A binding site built from β-strands and their neighboring loops poses a problem of mixed chemistry. Nonpolar side chains, which favor burial, lie among charged groups and backbone amides, which are costly to take out of water unless they find a new partner. An antibody has to satisfy both kinds at once. The target here was a DUF1508 domain-containing protein from Ruegeria atlantica, possibly a single domain of it.

Target sequence: MDIPSFVSSDLSQSVSVDGSGFEICIHRTSGQEYWTLEVINYKGKSFVWDDPFGTEKAALNAALVAFEKLGAAGFI

Starting antibody Fv, with chains VH and VL: VH: DVQLQESGPGLVKPSQSLSLTCTVTGYSITLLSLWNWIRQFPGNELEWMGYIFLKGETAYNPSLKSRISITRDTSKNQFFLQLNPVTTEDTATYYCARLSPHGMIMDYWGQGTLVTVSA VL: DIKMTQSPSLMSASPGEKVTMTCSASSSISKLYWYQQKPRSSPKPWIYLASNLMSGVPARFSGSGSGTSYSLTISSMEAEDAATYYCQQSEQLPLTFGAGTKLEIK

The two are predicted to dock like this:
Amino acid sequence: MDIPSFVSSDLSQSVSVDGSGFEICIHRTSGQEYWTLEVINYKGKSFVWDDPFGTEKAALNAALVAFEKLGAAGFI
Amino acid sequence: DVQLQESGPGLVKPSQSLSLTCTVTGYSITLLSLWNWIRQFPGNELEWMGYIFLKGETAYNPSLKSRISITRDTSKNQFFLQLNPVTTEDTATYYCARLSPHGMIMDYWGQGTLVTVSA
Amino acid sequence: DIKMTQSPSLMSASPGEKVTMTCSASSSISKLYWYQQKPRSSPKPWIYLASNLMSGVPARFSGSGSGTSYSLTISSMEAEDAATYYCQQSEQLPLTFGAGTKLEIK
Repeated sequence: MDIPSFVSSDLSQSVSVDGSGFEICIHRTSGQEYWTLEVINYKGKSFVWDDPFGTEKAALNAALVAFEKLGAAGFI
Repeated sequence: DVQLQESGPGLVKPSQSLSLTCTVTGYSITLLSLWNWIRQFPGNELEWMGYIFLKGETAYNPSLKSRISITRDTSKNQFFLQLNPVTTEDTATYYCARLSPHGMIMDYWGQGTLVTVSA
Repeated sequence: DIKMTQSPSLMSASPGEKVTMTCSASSSISKLYWYQQKPRSSPKPWIYLASNLMSGVPARFSGSGSGTSYSLTISSMEAEDAATYYCQQSEQLPLTFGAGTKLEIK
């Protein structure tokens, strides 16, 4: 029996925004080329992008742009 | 906000089919996560039943393999459990849960729905 | 199947006491998780990959172990920590849970 194998991007990271901690999670399955993006706030709440990204850099940039635009208040 | 909610009949007769729906909001079930059914028996034992993944791939607990089917409707963002036929030993609280690629933990669970199998 | 064995099945602790419970696997694993469950509630993710606390989990909790032997420790028991704790492995299918350790406050 095979459980799916996931690859975490090296660009996955913890960040501090407005004094609050967030986790930027960038993952793909083994053998696939697209990446998914999820941001987890300090309470464990997930914010997920519906569309996958062609590169891990594009996924990271989407998270950073969202933090710049909305601040921590957009992820509570 | 990722949320999961189980729905379906709470009472099923032996030899019939158990059908449950998990409705997911705040996350597309076609994205990178495993969508699981787990049940908890009256003695509190937890049993993983199976999942549906990505493009509809499924995996099932071998203990249930001939009786279980997990399917989905991506347009409604729902996935389903069918267990057929049932016996009184299938009486349990049924949960749906997301297994996240972040840490590979079941991080979001529904509230659970009690299904009683009784004549 | 990988069998997960939790010990003890039931324990009590007074406020401030150190609590340690164990989870053993029938073969070597690396993907071990802990869940906390209170009555009439679904399990809550608590510790992932043996030692990483989920966001919001109090720092008094820790997890350790490798291979076949794992533990969850509470450095100083609080009344709110009374719950049942389950370990679970994602090393191979079927995914399997331990039978749980019920922790009560004295």

All structures and outcomes here were predicted by computation, and none was measured. Residues are numbered sequentially along each chain, not by an antibody convention, and binder residues carry the prefix VH or VL. The starting design could not be placed reliably on the target, and it served as the best design so far until something surpassed it.

## Round 1: VH Y108V and VL L93N

VH Y108V in CDR-H3 and VL L93N in CDR-L3 together reduced predicted binding. One replaced an aromatic ring with a small branched group, and the other made a nonpolar position polar. Neither design had a dependable pose, so contacts could not explain the decline.

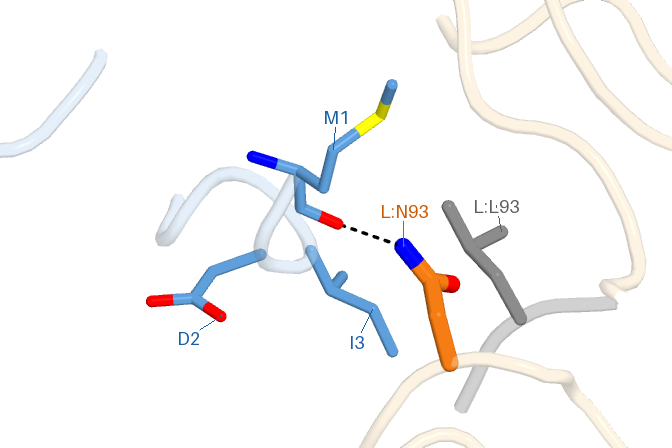
VL L93N near target M1, D2 and I3, with the old side chain gray, the new one orange and target residues blue. Dashes in these pictures mark polar contacts in a single prediction; some don't hold up in repeat predictions, and the text doesn't count them.

## Round 2: VH L32K and VH R98Y

With VH L32K in CDR-H1 and VH R98Y in CDR-H3, the variant scored below the starting design. The pair added a positive charge to one loop and removed one from another. The placement stayed uncertain, leaving no structural account of the result.

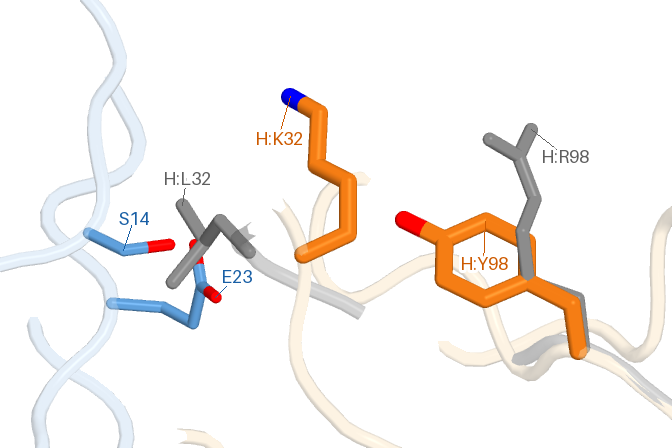
VH L32K and VH R98Y with target S14 and E23, the old binder laid onto the new pose.

## Round 3: VL S90N and VL L93A

Predicted binding was essentially unchanged by VL S90N and VL L93A, both in CDR-L3. A pose did emerge, in which VL A93 rested against target M1 and VL N90 grazed target I3. These small contacts with the target's N-terminus brought no clear benefit, and the edits were not kept.

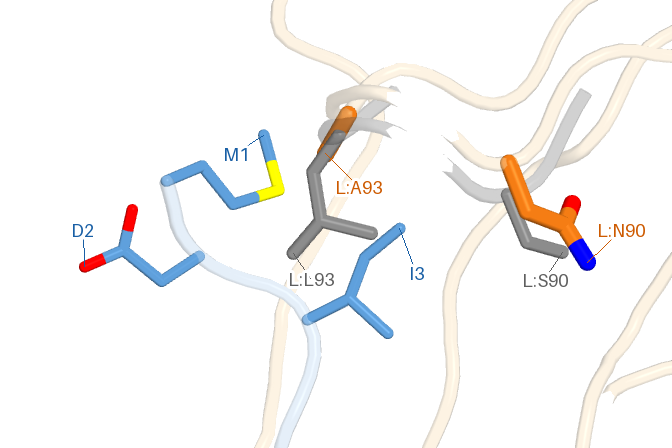
VL L93A and VL S90N beside target M1, D2 and I3.

## Round 4: VH L34F and VH F53L

The combination of VH L34F in CDR-H1 and VH F53L in CDR-H2 was predicted to weaken binding. In effect it moved an aromatic ring from one loop to the other while keeping both positions nonpolar. No trustworthy pose showed which edit mattered.

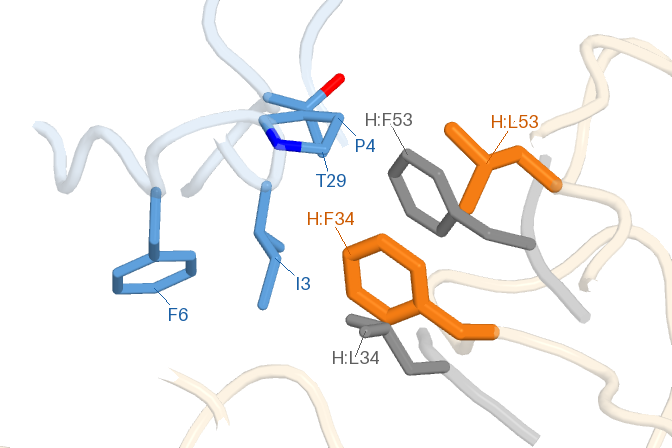
VH L34F and VH F53L with target I3, P4, F6 and T29.

## Round 5: VH L34Y

On its own, VH L34Y also scored below the starting design, again without a settled pose. Both aromatic replacements at this CDR-H1 position had now appeared in poorer designs. Leucine may have fitted the available space better, although no contacts could confirm that.

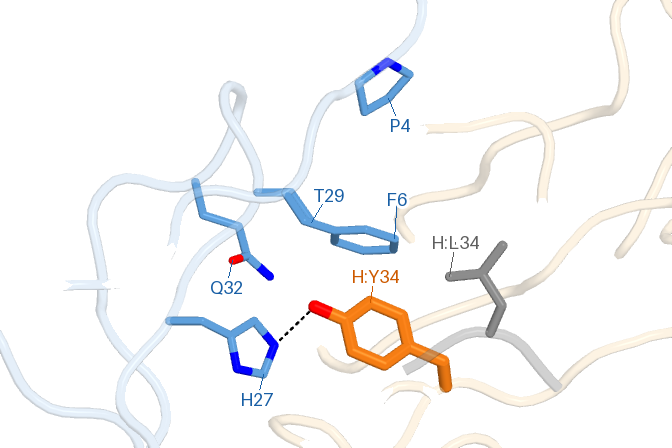
VH L34Y with target P4, F6, H27, T29 and Q32.

## Round 6: VH Y51W and VH S100G

VH Y51W in CDR-H2 and VH S100G in CDR-H3 improved predicted binding. The binder now took up a defined position, with VH W51 against target I3 and P4 and VH G100 lightly touching target F6. The broad indole ring plausibly suited the nonpolar N-terminal residues, while glycine may have given CDR-H3 room or flexibility. Their contributions could not be separated, and both entered the best design so far.

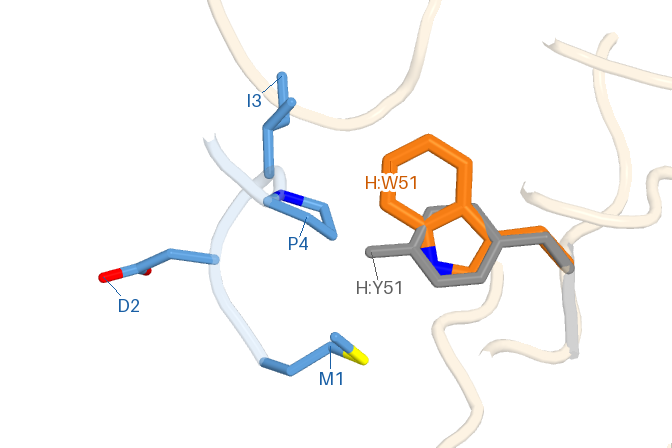
VH Y51W beside target M1, D2, I3 and P4.

## Round 7: VH L32F and VL S55D

Pairing VH L32F in CDR-H1 with VL S55D in CDR-L2 sharply reduced predicted binding. VH L32 had nestled among target F6, H27, R28, T29 and T36, while VL S55 had skimmed target E23 and the stretch from I40 to G44. After the edits, the pose was no longer reliable. Phenylalanine may have crowded a snug site, or aspartate may have been repelled by target E23.

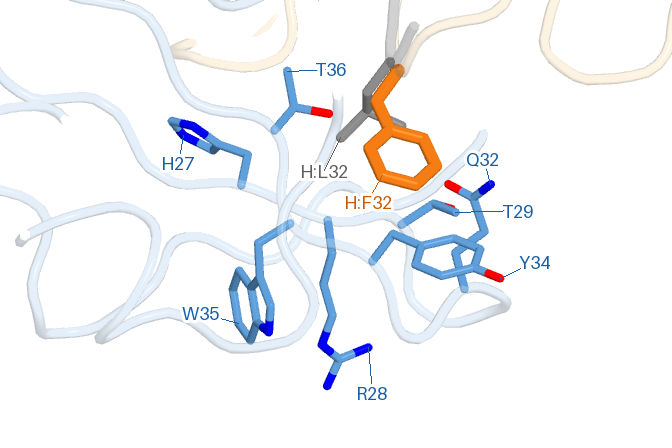
VH L32F with target H27, R28, T29, Q32, Y34, W35 and T36, the variant laid onto the earlier design's pose.

## Round 8: VH P101E and VL E91D

A variant carrying VH P101E in CDR-H3 and VL E91D in CDR-L3 scored far below the best design so far. VH P101 had lain against the rings of target F6 and H27, whereas VL E91 had only brushed target I3. The variant lost its defined placement. Putting a carboxylate into a ring-lined spot near target E38 seemed the likelier cause, but the VL edit could not be excluded.

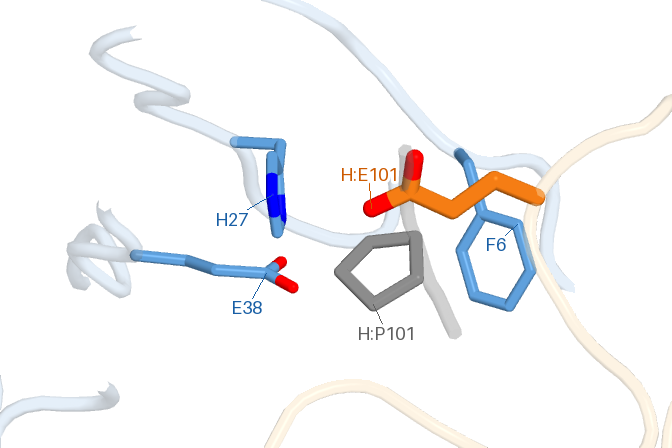
VH P101E with target F6, H27 and E38.

## Round 9: VH S33D

The single edit VH S33D in CDR-H1 was predicted to weaken binding. The serine had made no consistent contact with the target, yet the aspartate variant could not be placed with confidence. Lost contacts at this position therefore offered no explanation. The new charge may have been poorly accommodated next to VH L32.

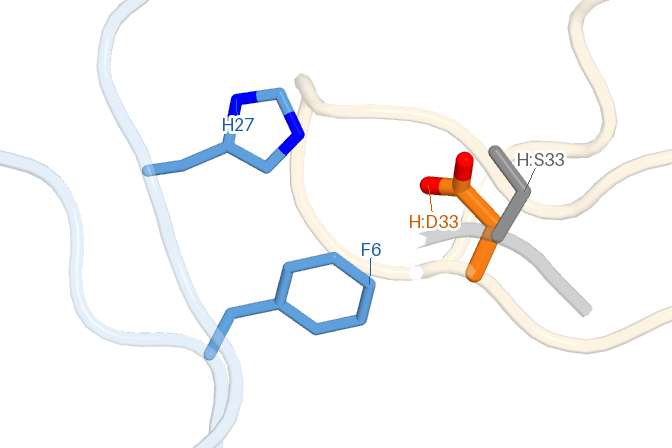
VH S33D with target F6 and H27.

## Round 10: VH Y27Q and VH H102V

Predicted binding improved with VH Y27Q in CDR-H1 and VH H102V in CDR-H3. Each new residue kept its predecessor's partners: target V48 for VH Q27, and target C25 and I40 for VH V102. Elsewhere, VH V2 gained a backbone-to-backbone hydrogen bond with target S46, and VH W51 reached target M1. Valine may have matched the nonpolar C25 and I40 patch better than a polar imidazole, though neither edit was tested alone. Both were carried forward.

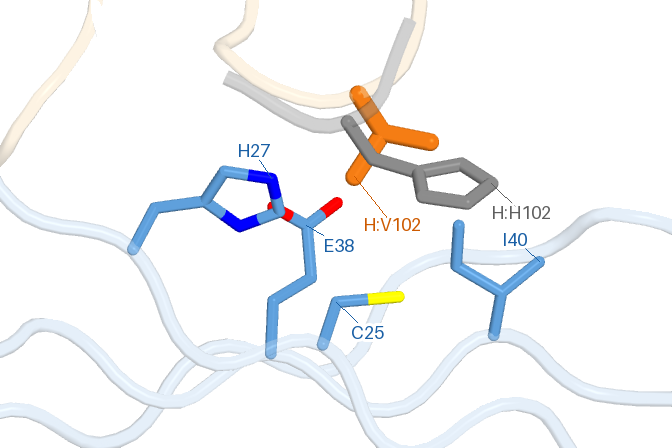
VH H102V with target C25, H27, E38 and I40.

## Round 11: VH R98P and VL L95A

Introducing VH R98P in CDR-H3 and VL L95A in CDR-L3 was predicted to weaken binding greatly. VH R98 had formed a salt bridge with target E38, and VL L95 had been in marginal contact with target I3. No dependable pose remained. Proline could not replace the charge pair and may also have distorted the base of the loop, while the alanine's share was unknown.

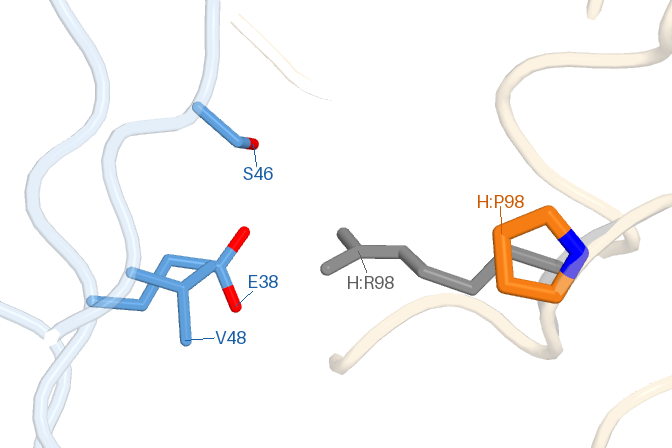
VH R98P with target E38, S46 and V48, the variant laid onto the earlier design's pose.

## Round 12: VH G103Y

VH G103Y, alone in CDR-H3, scored above the best design so far and was kept. Glycine had made no lasting target contact, but tyrosine settled against target I40, probably covering more of that nonpolar side chain. VH V102 also reached target H27, VL L93 met target D2, and an unfavorable approach between VH D107 and target E38 disappeared. The gain came despite VH V2 and VH Y108 each losing a hydrogen bond to target S46.

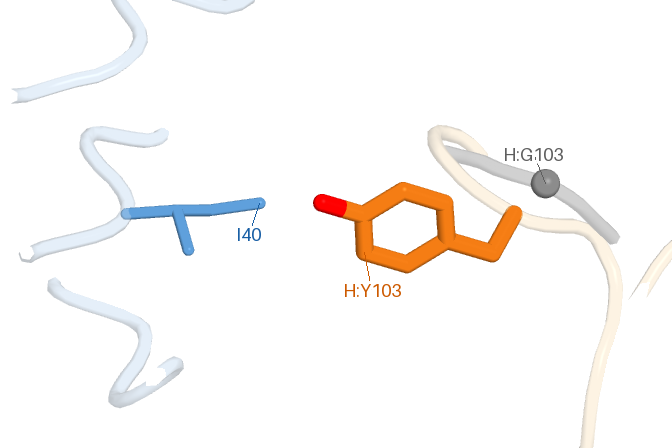
VH G103Y beside target I40.

## Round 13: VH R98K and VH P101S

Two CDR-H3 edits, VH R98K and VH P101S, greatly reduced predicted binding. Lysine kept the positive charge but lost the salt bridge, making only glancing contact with target E38, S46 and V48. Serine stayed against target F6 and hydrogen-bonded to target H27, while VH Y108 lost its bond to the backbone of target G44. Arginine's reach and forked guanidinium may have been needed to engage E38, although the serine could have shared the blame.

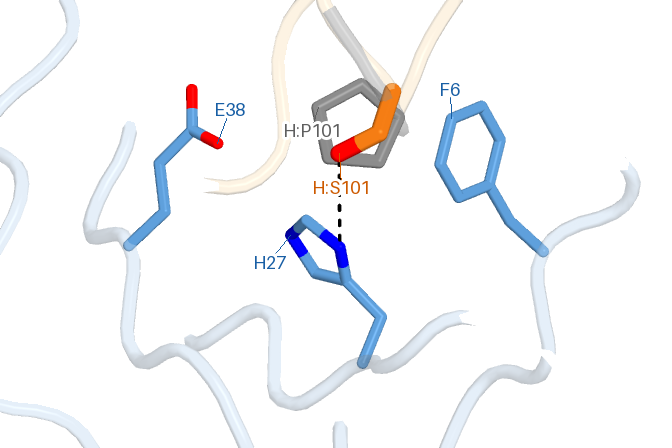
VH P101S with target F6, H27 and E38.

## Round 14: VH L54S and VH R98F

VH L54S in CDR-H2 together with VH R98F in CDR-H3 scored far below the best design so far. The leucine had only skirted target T29 and Q32, whereas the arginine had paired with target E38, and neither replacement held a steady contact. VH Y108 also lost its packing against target S46 and its hydrogen bonds to the backbone of target G44 and S46. Removing the salt bridge may thus have loosened the neighboring interface.

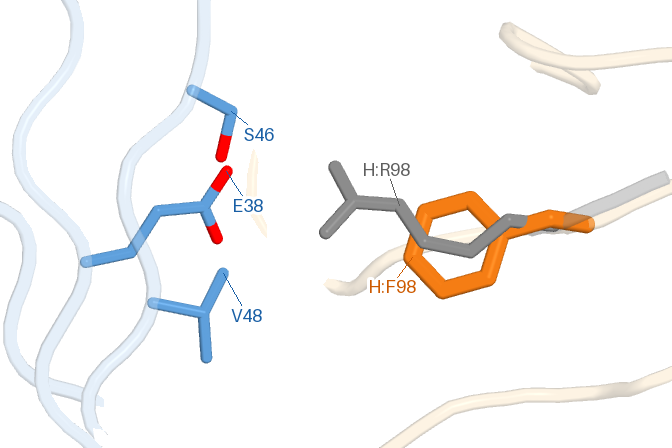
VH R98F with target E38, S46 and V48.

## Round 15: VH K55Y and VH M104L

VH K55Y in CDR-H2 and VH M104L in CDR-H3 left predicted binding about the same. Tyrosine turned a faint contact with target Q32 into packing and a hydrogen bond, and leucine sat against target F6 as methionine had. A bond to a loop glutamine may have offered little over hydration, or the edits may have offset each other. Neither was retained.

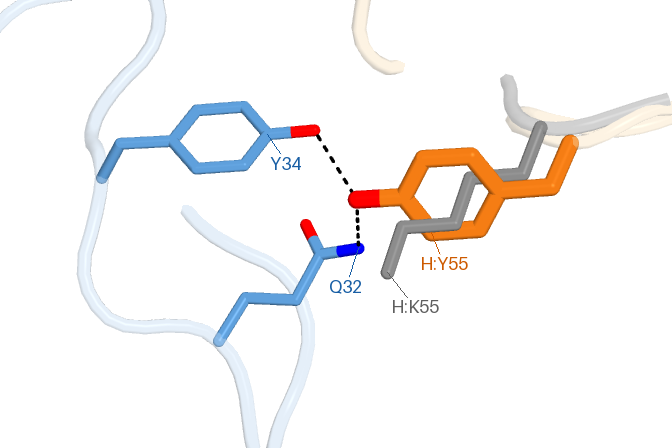
VH K55Y with target Q32 and Y34.

## Round 16: VH R98Y

Made without a second edit, VH R98Y was predicted to weaken binding severely. The salt bridge to target E38 gave way to a fleeting contact from the tyrosine. This round isolated the position: replacing the arginine was enough to cause a large drop. It supported the inference that the lost charge pair had also hurt the proline, lysine and phenylalanine variants.

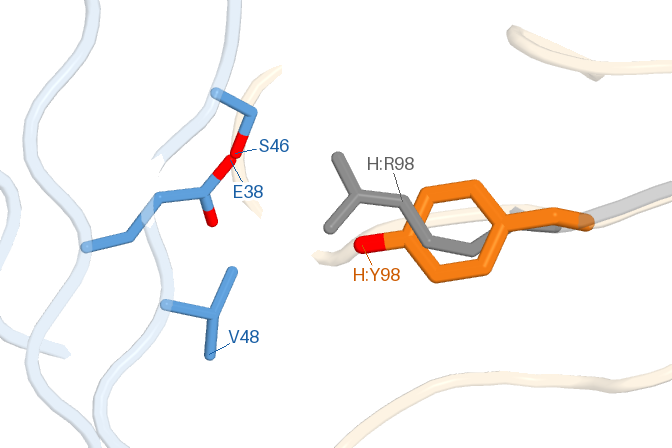
VH R98Y with target E38, S46 and V48.

## Round 17: VH P101T

Predicted binding was reduced by VH P101T alone. Like serine earlier, threonine kept the contact with target F6 and traded packing against target H27 for a hydrogen bond. VH L54 moved against target Q32, but VH Y108 again lost its bond to the backbone of target G44. Proline's nonpolar ring and constrained backbone probably served this spot better than a polar side chain did.

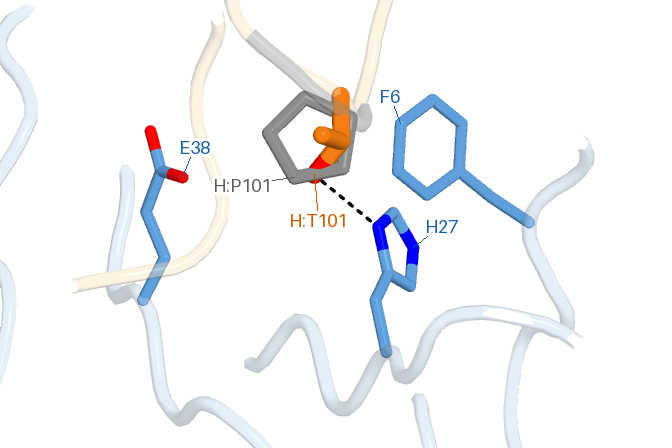
VH P101T with target F6, H27 and E38.

## Round 18: VH Y108K and VL S55R

With VH Y108K in CDR-H3 and VL S55R in CDR-L2, the variant scored above the best design so far and replaced it. VL S55 had merely brushed target Y42, K43 and G44, whereas arginine formed a salt bridge with target E23 and leaned on Y42. VH K108 gave up the tyrosine's packing against target S46 but still hydrogen-bonded to that residue and to the backbone of target G44.

VH D1 and VH V2 also gained hydrogen bonds to the backbone of target S46, although VH D107 again came close to target E38. The new salt bridge was an attractive explanation, consistent with the decline when VL 55 carried aspartate, but neither edit was isolated.

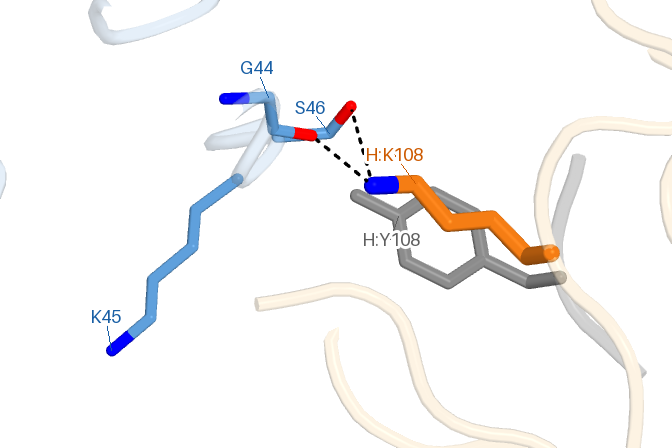
VH Y108K with target G44, K45 and S46.

## What the target wants from a binder

The best design overall came from round 18. It carried VH Y27Q, Y51W, S100G, H102V, G103Y and Y108K, plus VL S55R. It scored far above the start, and its interface was predicted with confidence.

Final design: VH: DVQLQESGPGLVKPSQSLSLTCTVTGQSITLLSLWNWIRQFPGNELEWMGWIFLKGETAYNPSLKSRISITRDTSKNQFFLQLNPVTTEDTATYYCARLGPVYMIMDKWGQGTLVTVSA VL: DIKMTQSPSLMSASPGEKVTMTCSASSSISKLYWYQQKPRSSPKPWIYLASNLMRGVPARFSGSGSGTSYSLTISSMEAEDAATYYCQQSEQLPLTFGAGTKLEIK

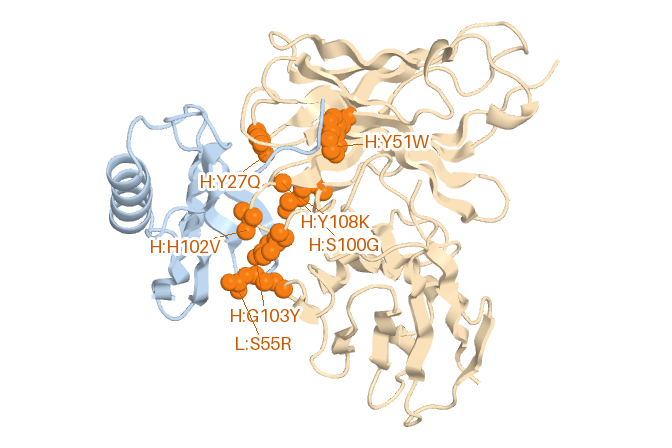
The whole final complex, with the target pale blue, the binder pale orange and side chains that differ from the start as orange spheres.

The predictions favored arginine opposite the target's strand glutamates. The evidence was strongest for VH R98 with target E38, where no replacement tried kept the salt bridge, and suggestive for VL R55 with target E23.

Elsewhere they favored closely fitted, largely nonpolar side chains. VH L32 and VH P101 covered target F6 and H27, with VH L34 and VH M104 also against F6. VH V102 lay over target C25, H27 and I40, and the ring of VH Y103 added to the cover of I40. The aromatics VH W51 and VH F53, along with VL L93, held the target's N-terminal residues. Target G44 and S46 took hydrogen bonds, supplied between them by VH D1, VH V2 and VH K108.

The predictions argued against replacing VH R98, making VH P101 polar, or putting aspartate at VH 33 or tyrosine at VH 34. Less certainly, because those edits came in pairs, they disfavored phenylalanine at VH 32 and an acidic residue facing target E23. An extra hydrogen bond to target H27 or Q32 did not improve predicted binding in any variant that made one.